User: The target is the BRCT domain of DNA ligase from Endomicrobium trichonymphae.

Target sequence: QSGTQFDGKMFVLTGELKNHTREQAGKIIRSLGGKVASSVSKKTDYIVAGVNAGSKLKKAKELNVKIVDEAEFDILTGKLSLIENTKF

Starting nanobody, numbered sequentially along its chain: EVQLVESGGGLVQPGGSLTLSCAASGSTSGISAMAWYRQAPGKKRELVAGIISNGMIVYMDSVKGRFTISRDNAKNSVYLQMNSLRAEDTAVYYCAAVQRSSGGKGDATDYWGQGTLVTVSS

The two are predicted to dock like this:
């Protein structure tokens, strides 16, 4: 799914994601109009936190940046559609 | 296990309004995100709007300003107020939810409702 639902929004990725590489998650964010930065700042709108997230997650909490885990990221980016053909 | 039941679909004229509701029942603790997706004939299922427990809300471009998602956390229910409806909004609308396993770090499980049909026709 492409669009602009993240237009003007700055993301930081941290930790290990289960369903995506960081490159894949970054591509998803950019396809929805968002930007990805390497460090957390007061301009950061969201941090996407996988497992073993480190100092970036701590910084995000200090700056009151909204935290999104991978499952929440997947539902909000339309990636639940990747499972539509896995009915068993 | 969680069951999602949508309601509120129907036939409406362009410019009209509908409110969709989705109630989660069963073992509902740990639901962290709820969303509306839709699928029009011949199209892939696409996100319409989503809301997570930290207050983040997302809308697809074509519905911004016309649709409003809201959530009642106590009832594990999500709503979609659809105003200024257009023919291109015609679709089956699905409720989706993500639940984390109780007790911490387990995998999330996603659930889907059966869908409710919205038809916008003059």

All structures and binding effects discussed here are computed, not measured. What does V98W+R100S do to the binder?

Model: It is expected to hurt, so the starting sequence remains the working design. Binder R100 forms salt bridges with target D69 and E72, which a short, neutral serine cannot replace. V98 rests against target I75, whereas tryptophan lies against K79 and L80. The binder shifts, and its A35 and Y37 also lose their hold on I75.

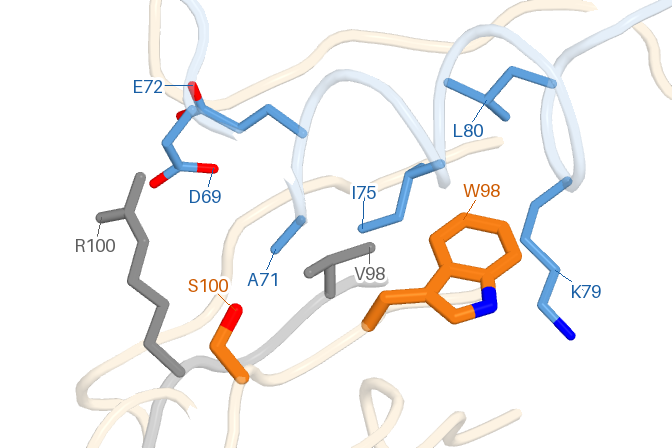
V98W+R100S, with old side chains in gray, new ones in orange, and target residues including D69, E72, I75 and L80 in blue. Each close-up shows one of several predicted models, with close polar atoms joined by dashes; some don't hold up in repeat predictions, and the text doesn't count them.

User: What about A35E+G50K?

Model: This candidate is expected to be a far weaker binder. Binder A35 sits against target I75, and G50 grazes target L76. The variant cannot be placed reliably, so its contacts are unknown, but long, charged side chains plausibly fit poorly against this hydrophobic patch.

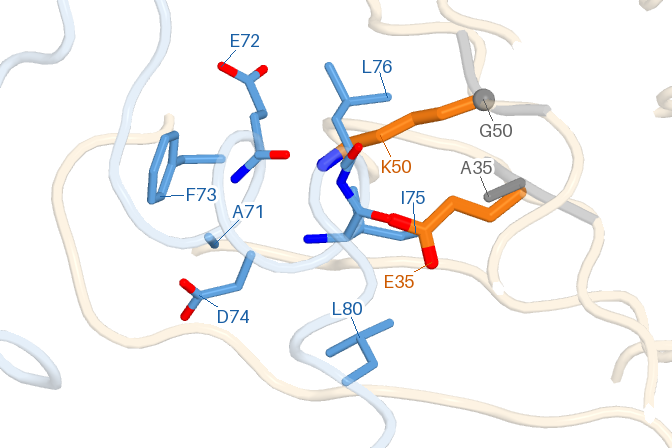
A35E+G50K laid onto the working design's pose, near target I75 and L76.

User: And K105R+D110N?

Model: The pair is predicted to be helpful and enters the working design. Binder position 105 has no lasting target contact either way, and N110 touches target L80 as aspartate does. Elsewhere, binder Y37 gains a hydrogen bond to the L80 backbone, while R45 and V98 pick up target L82 and A71, respectively. A neutral amide may suit these nonpolar surroundings, though neither mutation is tested alone.

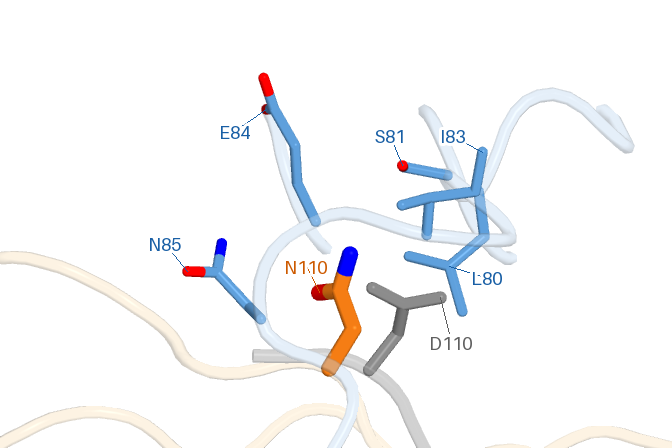
D110N beside target L80, S81, I83, E84 and N85.

User: How does Y59T+R100G+A108I compare with that?

Model: It is expected to hurt badly and is dropped. Glycine gives up the salt bridges to target D69 and E72, a likely cost, and binder Y37 loses its bond to target L80. Binder I108 makes firmer contact with target A71, while position 59 still only brushes target Q5.

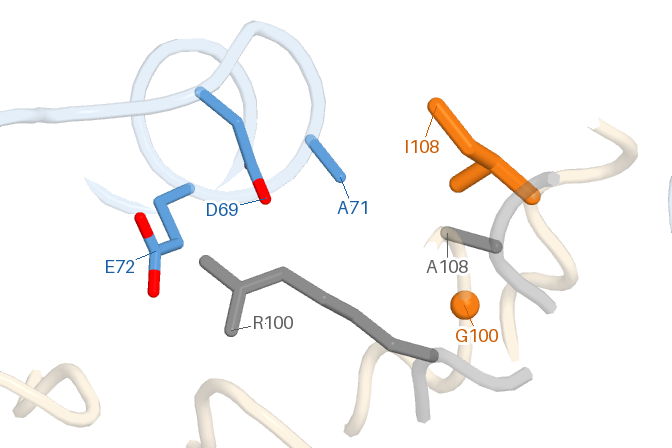
R100G+A108I with target D69, A71 and E72.

User: What happens with V98L+A108M?

Model: This is predicted to be very harmful. Binder V98 contacts target A71, I75 and L80, but leucine meets A71 and E72, trading hydrophobic partners for a charged one. Binder M108 also settles against A71, and R45 and W112 lose target L82. Together, the longer side chains may disturb the fit along the helix.

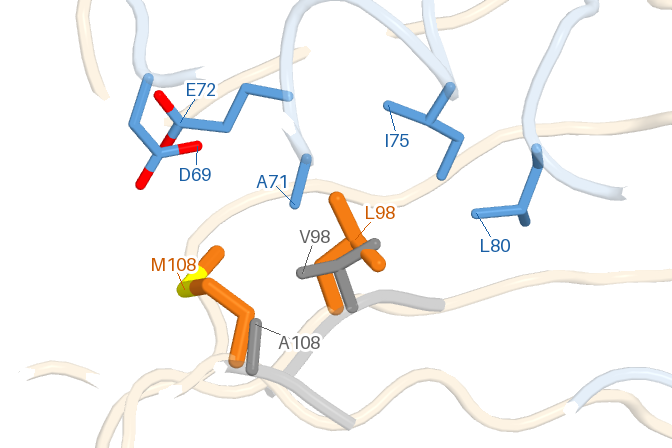
V98L+A108M among target A71, E72, I75 and L80.

User: What is predicted for A33P+N110V?

Model: It is predicted to be harmless but no improvement, so the working design stays. Proline loses alanine's contact with target I75, while valine keeps asparagine's with target L80. Binder A35 also leaves I75, but M34 and S53 gain contacts with target E72, so losses and gains may cancel.

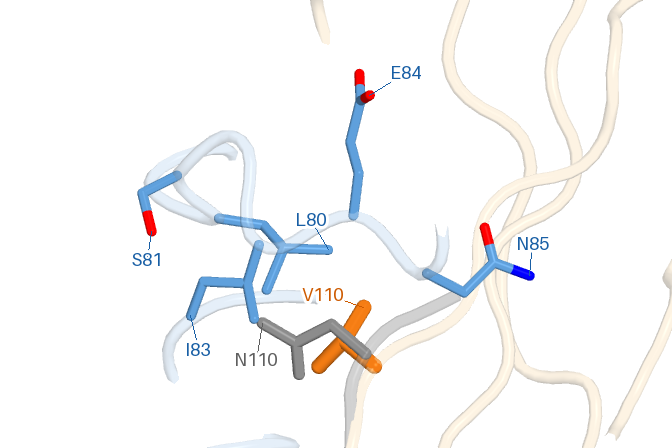
N110V next to target L80, S81 and I83.

User: And V98K+R100K+N110Y?

Model: That candidate is expected to be a weaker binder. K98 forms a salt bridge with target D69 but gives up valine's contacts with I75 and L80. K100 hardly reaches target D69 and E72, suggesting that charge alone does not reproduce arginine's reach and geometry. Y110 adds target A71, while binder R45 and W112 lose target L82.

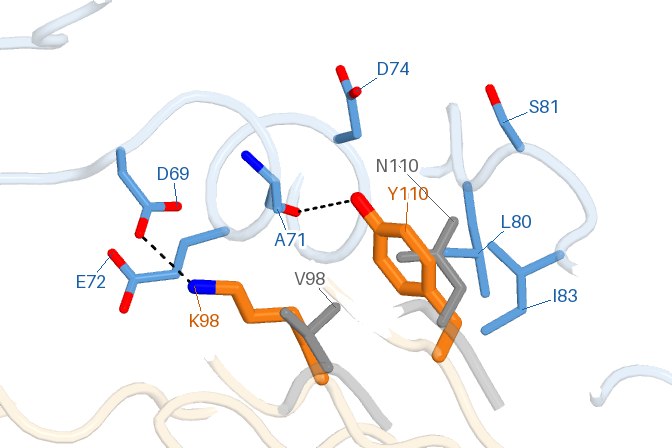
V98K+N110Y with target D69, A71, E72 and L80.

User: How does A33Y+A96Y fare?

Model: It is expected to hurt severely. Binder A33 lies against target I75, and A96 just reaches target I75 and L80. No dependable bound arrangement emerges with the tyrosines, perhaps because there is too little room for their rings.

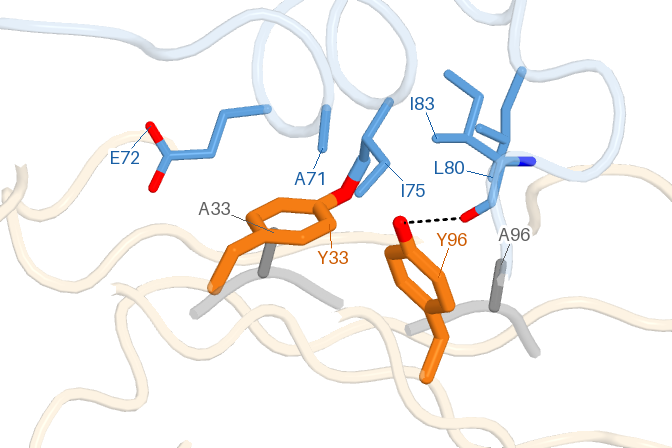
A33Y+A96Y around target A71, I75 and L80.

User: What about I52Y+R100H+A108S?

Model: This is predicted to be very harmful too. It replaces binder I52, which lies against target E72 and L76, and the salt-bridging R100, along with the lightly engaged A108. The resulting complex is too uncertain to read, although crowding at 52 and lost charge pairing are both plausible.

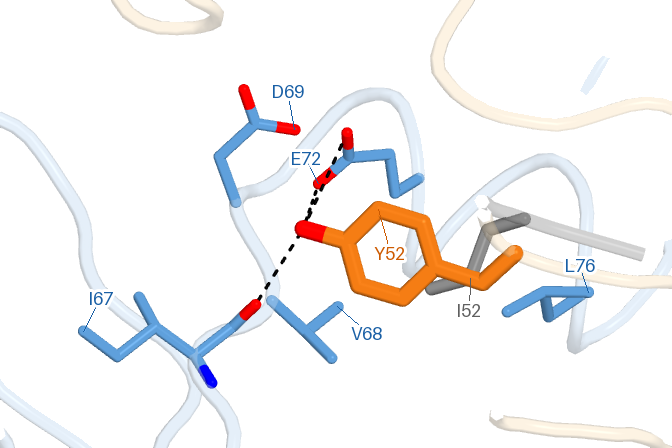
I52Y near target V68, E72 and L76.

User: What does A33G+I52L+N54F do?

Model: It is expected to help, and all three mutations are carried forward. G33 has less contact with target I75 than alanine, and L52 keeps target E72 and L76. F54 gives up asparagine's hydrogen bonds to target K66 and I67 but still leans on K66. The ring may suit that lysine's hydrocarbon stem, though the contacts do not reveal which mutation matters.

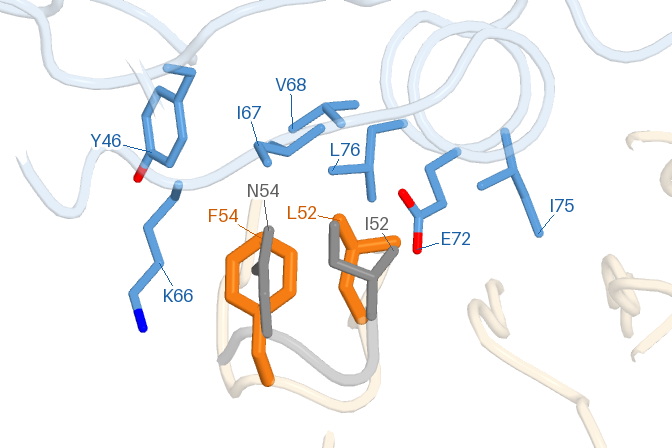
I52L+N54F with target Y46, K66, V68, E72 and L76.

User: From there, how does V98T+R100Y do?

Model: It is expected to be a much weaker binder and is set aside. Threonine resembles valine in shape but is more polar, and it keeps target A71 and I75 while losing L80. Y100 hydrogen-bonds to target D69, probably a poor substitute for salt bridges to both D69 and E72.

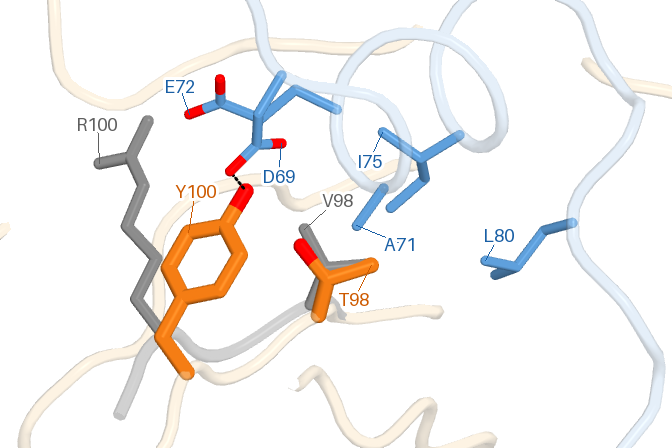
V98T+R100Y facing target D69, E72, I75 and L80.

User: And D107T+T109L+N110V?

Model: This combination is predicted to be harmful. In the current working design, binder N110 hydrogen-bonds to the backbone of target S81, I83, N85 and T86. Valine has no amide for this job and retains only the L80 contact. L109 loses threonine's contact with target N85, and T107 loses a faint touch on target K87 and F88, so the grip on this loop appears to loosen.

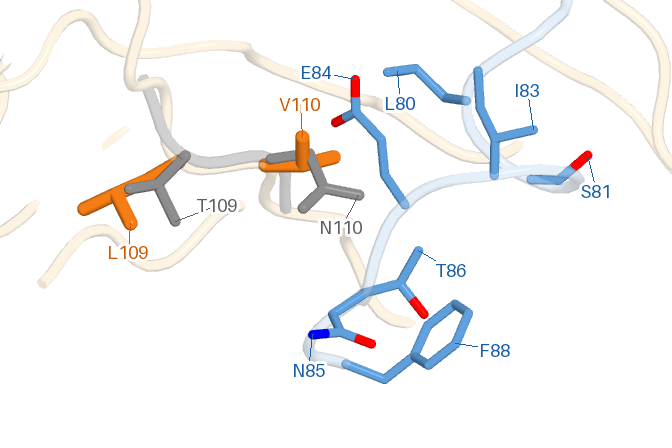
T109L+N110V along target L80, S81, I83, N85 and T86.

User: What comes of S29F+S53N+G103S?

Model: This candidate is expected to be a stronger binder and becomes the working design. None of these positions contacts the target consistently, before or after. Binder F54 gains contact with target V68, which could reflect an indirect change in loop shape, but the contacts do not really explain the result.

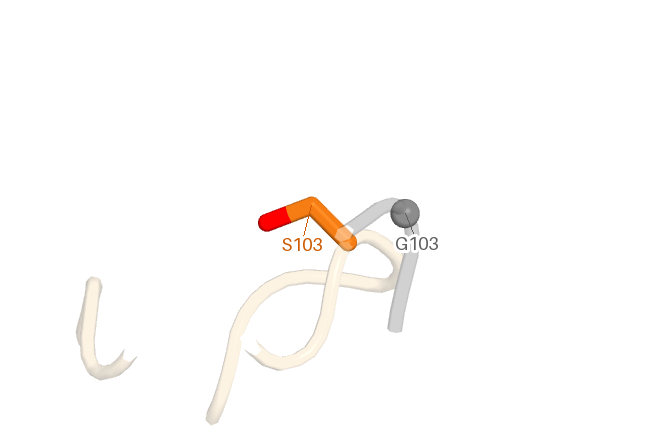
G103S, with no target residue near enough to draw.

User: How about M34F+A96I+A108E?

Model: It is expected to hurt greatly and is not kept. Binder A108 now rests against target F88, with a hydrogen bond between their backbones, and glutamate loses both interactions. Binder N110 and W112 also lose their bonds to target S81. Positions 34 and 96 meet target I75 much as before, so the released loop is a plausible cause, though their added bulk could contribute.

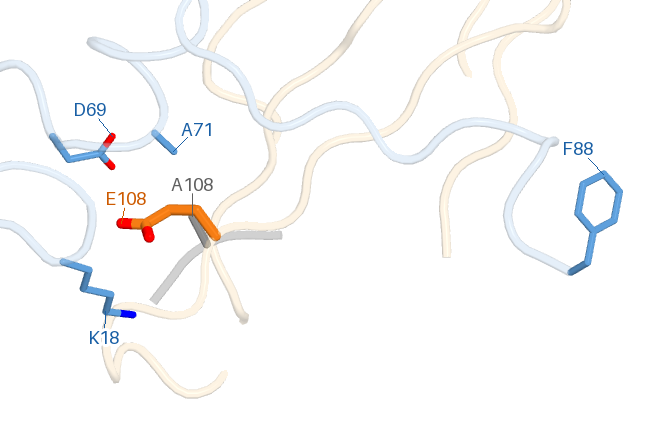
A108E with target K18, D69, A71 and F88.

User: What is the outlook for S32T+G33A+R100Q?

Model: It is predicted to be very harmful. T32 keeps serine's hydrogen bond to target E72, and A33 restores contact with target I75. Neutral Q100, however, offers only a hydrogen bond to target D69 in place of arginine's salt bridges. Binder V98 also loses target E72 and L80.

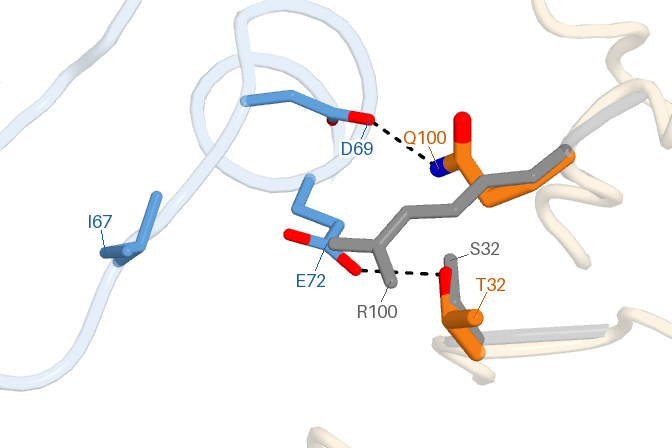
S32T+R100Q beside target I67, D69 and E72.

User: And G33I+R100K?

Model: This is expected to be a far weaker binder, and its position on the target is unresolved. Isoleucine may crowd target I75, which glycine only skims, and lysine may fail to span target D69 and E72 as arginine does.

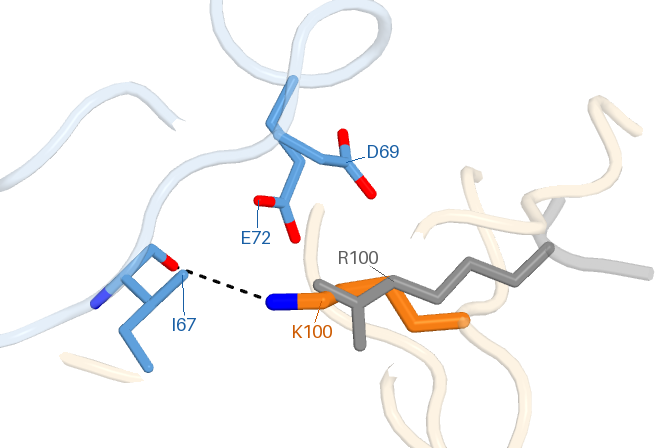
R100K near target I67, D69 and E72.

User: What does F54Y+D107S+N110P change?

Model: It is expected to hurt. Binder F54 nestles among target Y46, K66 and V68, whereas the more polar tyrosine keeps only K66. P110 still touches target L80 and E84, but with neither a side-chain amide nor a backbone NH it loses asparagine's hydrogen bonds. Binder position 107 makes only glancing contacts either way.

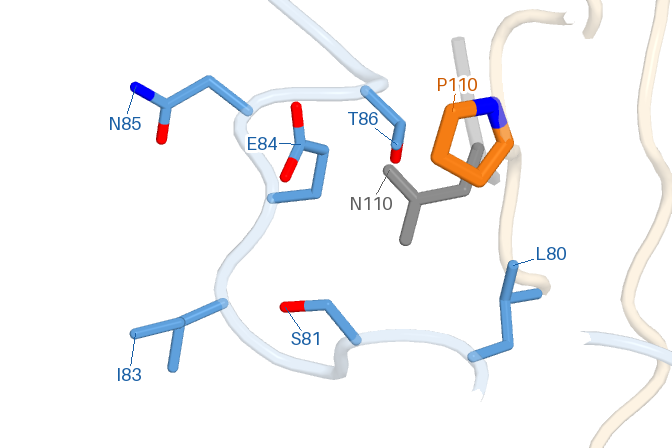
N110P against target L80, S81, I83, E84, N85 and T86.

User: How does S32K+R100T+A108F fare?

Model: It is predicted to be highly harmful. K32 replaces serine's hydrogen bond with salt bridges to target D69 and E72, which T100 gives up. F108 leaves target F88 for E70 and A71, and binder A35 and Y37 lose target I75. Supplying the positive charge from another position apparently cannot offset these changes.

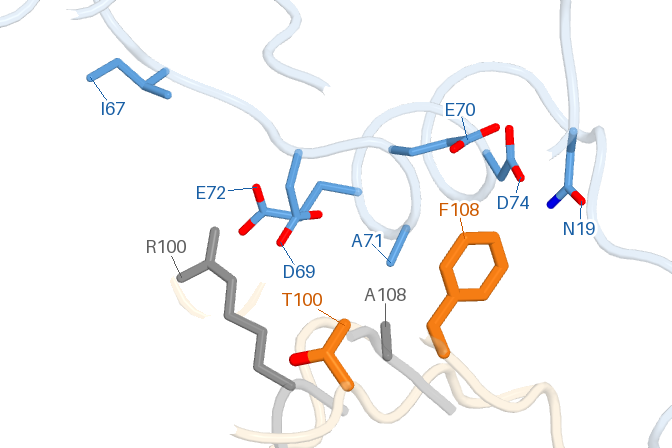
R100T+A108F among target D69, E70, A71 and E72.

User: What about M56Y+N110V?

Model: It is expected to hurt a great deal. Y56 contacts target F6, Y46 and L76, just as methionine does. V110 keeps only target L80 and loses the hydrogen bonds along the loop, while binder W112 loses target E84. N110V may be tolerated in the earlier A33P candidate because that working design lacks these bonds to begin with, though tyrosine could also carry a cost here.

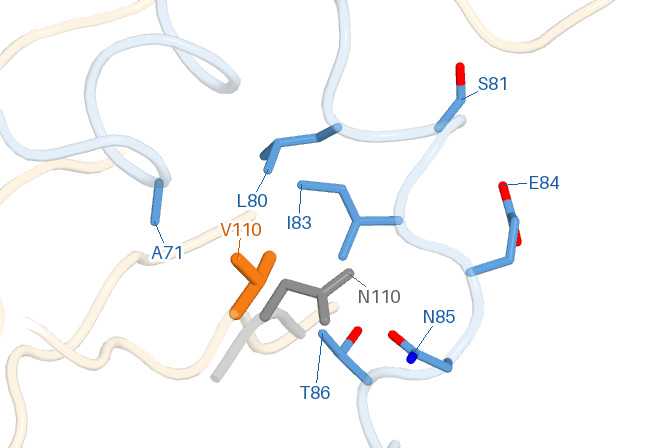
N110V with target L80, S81, I83, E84, N85 and T86.

User: Which design comes out best overall?

Model: The working design, which carries S29F+A33G+I52L+S53N+N54F+G103S+K105R+D110N. It is expected to be a much stronger binder than the start, and its interface is predicted with confidence.

Its sequence is: EVQLVESGGGLVQPGGSLTLSCAASGSTFGISGMAWYRQAPGKKRELVAGILNFGMIVYMDSVKGRFTISRDNAKNSVYLQMNSLRAEDTAVYYCAAVQRSSSGRGDATNYWGQGTLVTVSS

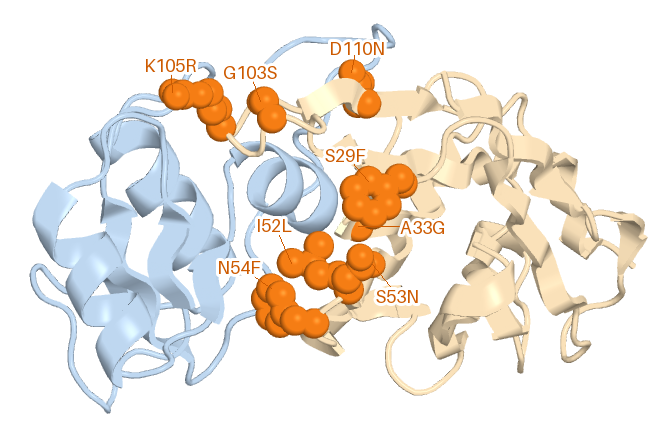
The whole final complex, with the target in pale blue, the binder in pale orange and the side chains that differ from the start as orange spheres.

User: What does this target want from a binder?

Model: The predictions favor a close hydrophobic fit over target I75 and L76, with polar anchors around it. Because the mutations come in groups, each position's preference is an inference.

Near target I75, they favor small binder residues, G33, A35 and A96, with compact V98 alongside and Y37 bonding to the target backbone. Binder L47, L52, F54, M56 and V58 supply nonpolar side chains for the surface formed by target F6, Y46, V68 and L76.

The acidic target pair D69 and E72 is best served by arginine at binder position 100, with S32 also bonding to E72. Every candidate that replaces R100 is predicted to be weaker, even with lysine. Along the target loop from L80 to F88, the predictions favor binder N110 for its hydrogen bonds to the backbone, supported by small A108 and by T109, W112 and R45.

They argue against bulk or charge near target I75, larger or more polar residues at binder position 98, and mutations that give up the R100 salt bridges or release the target loop.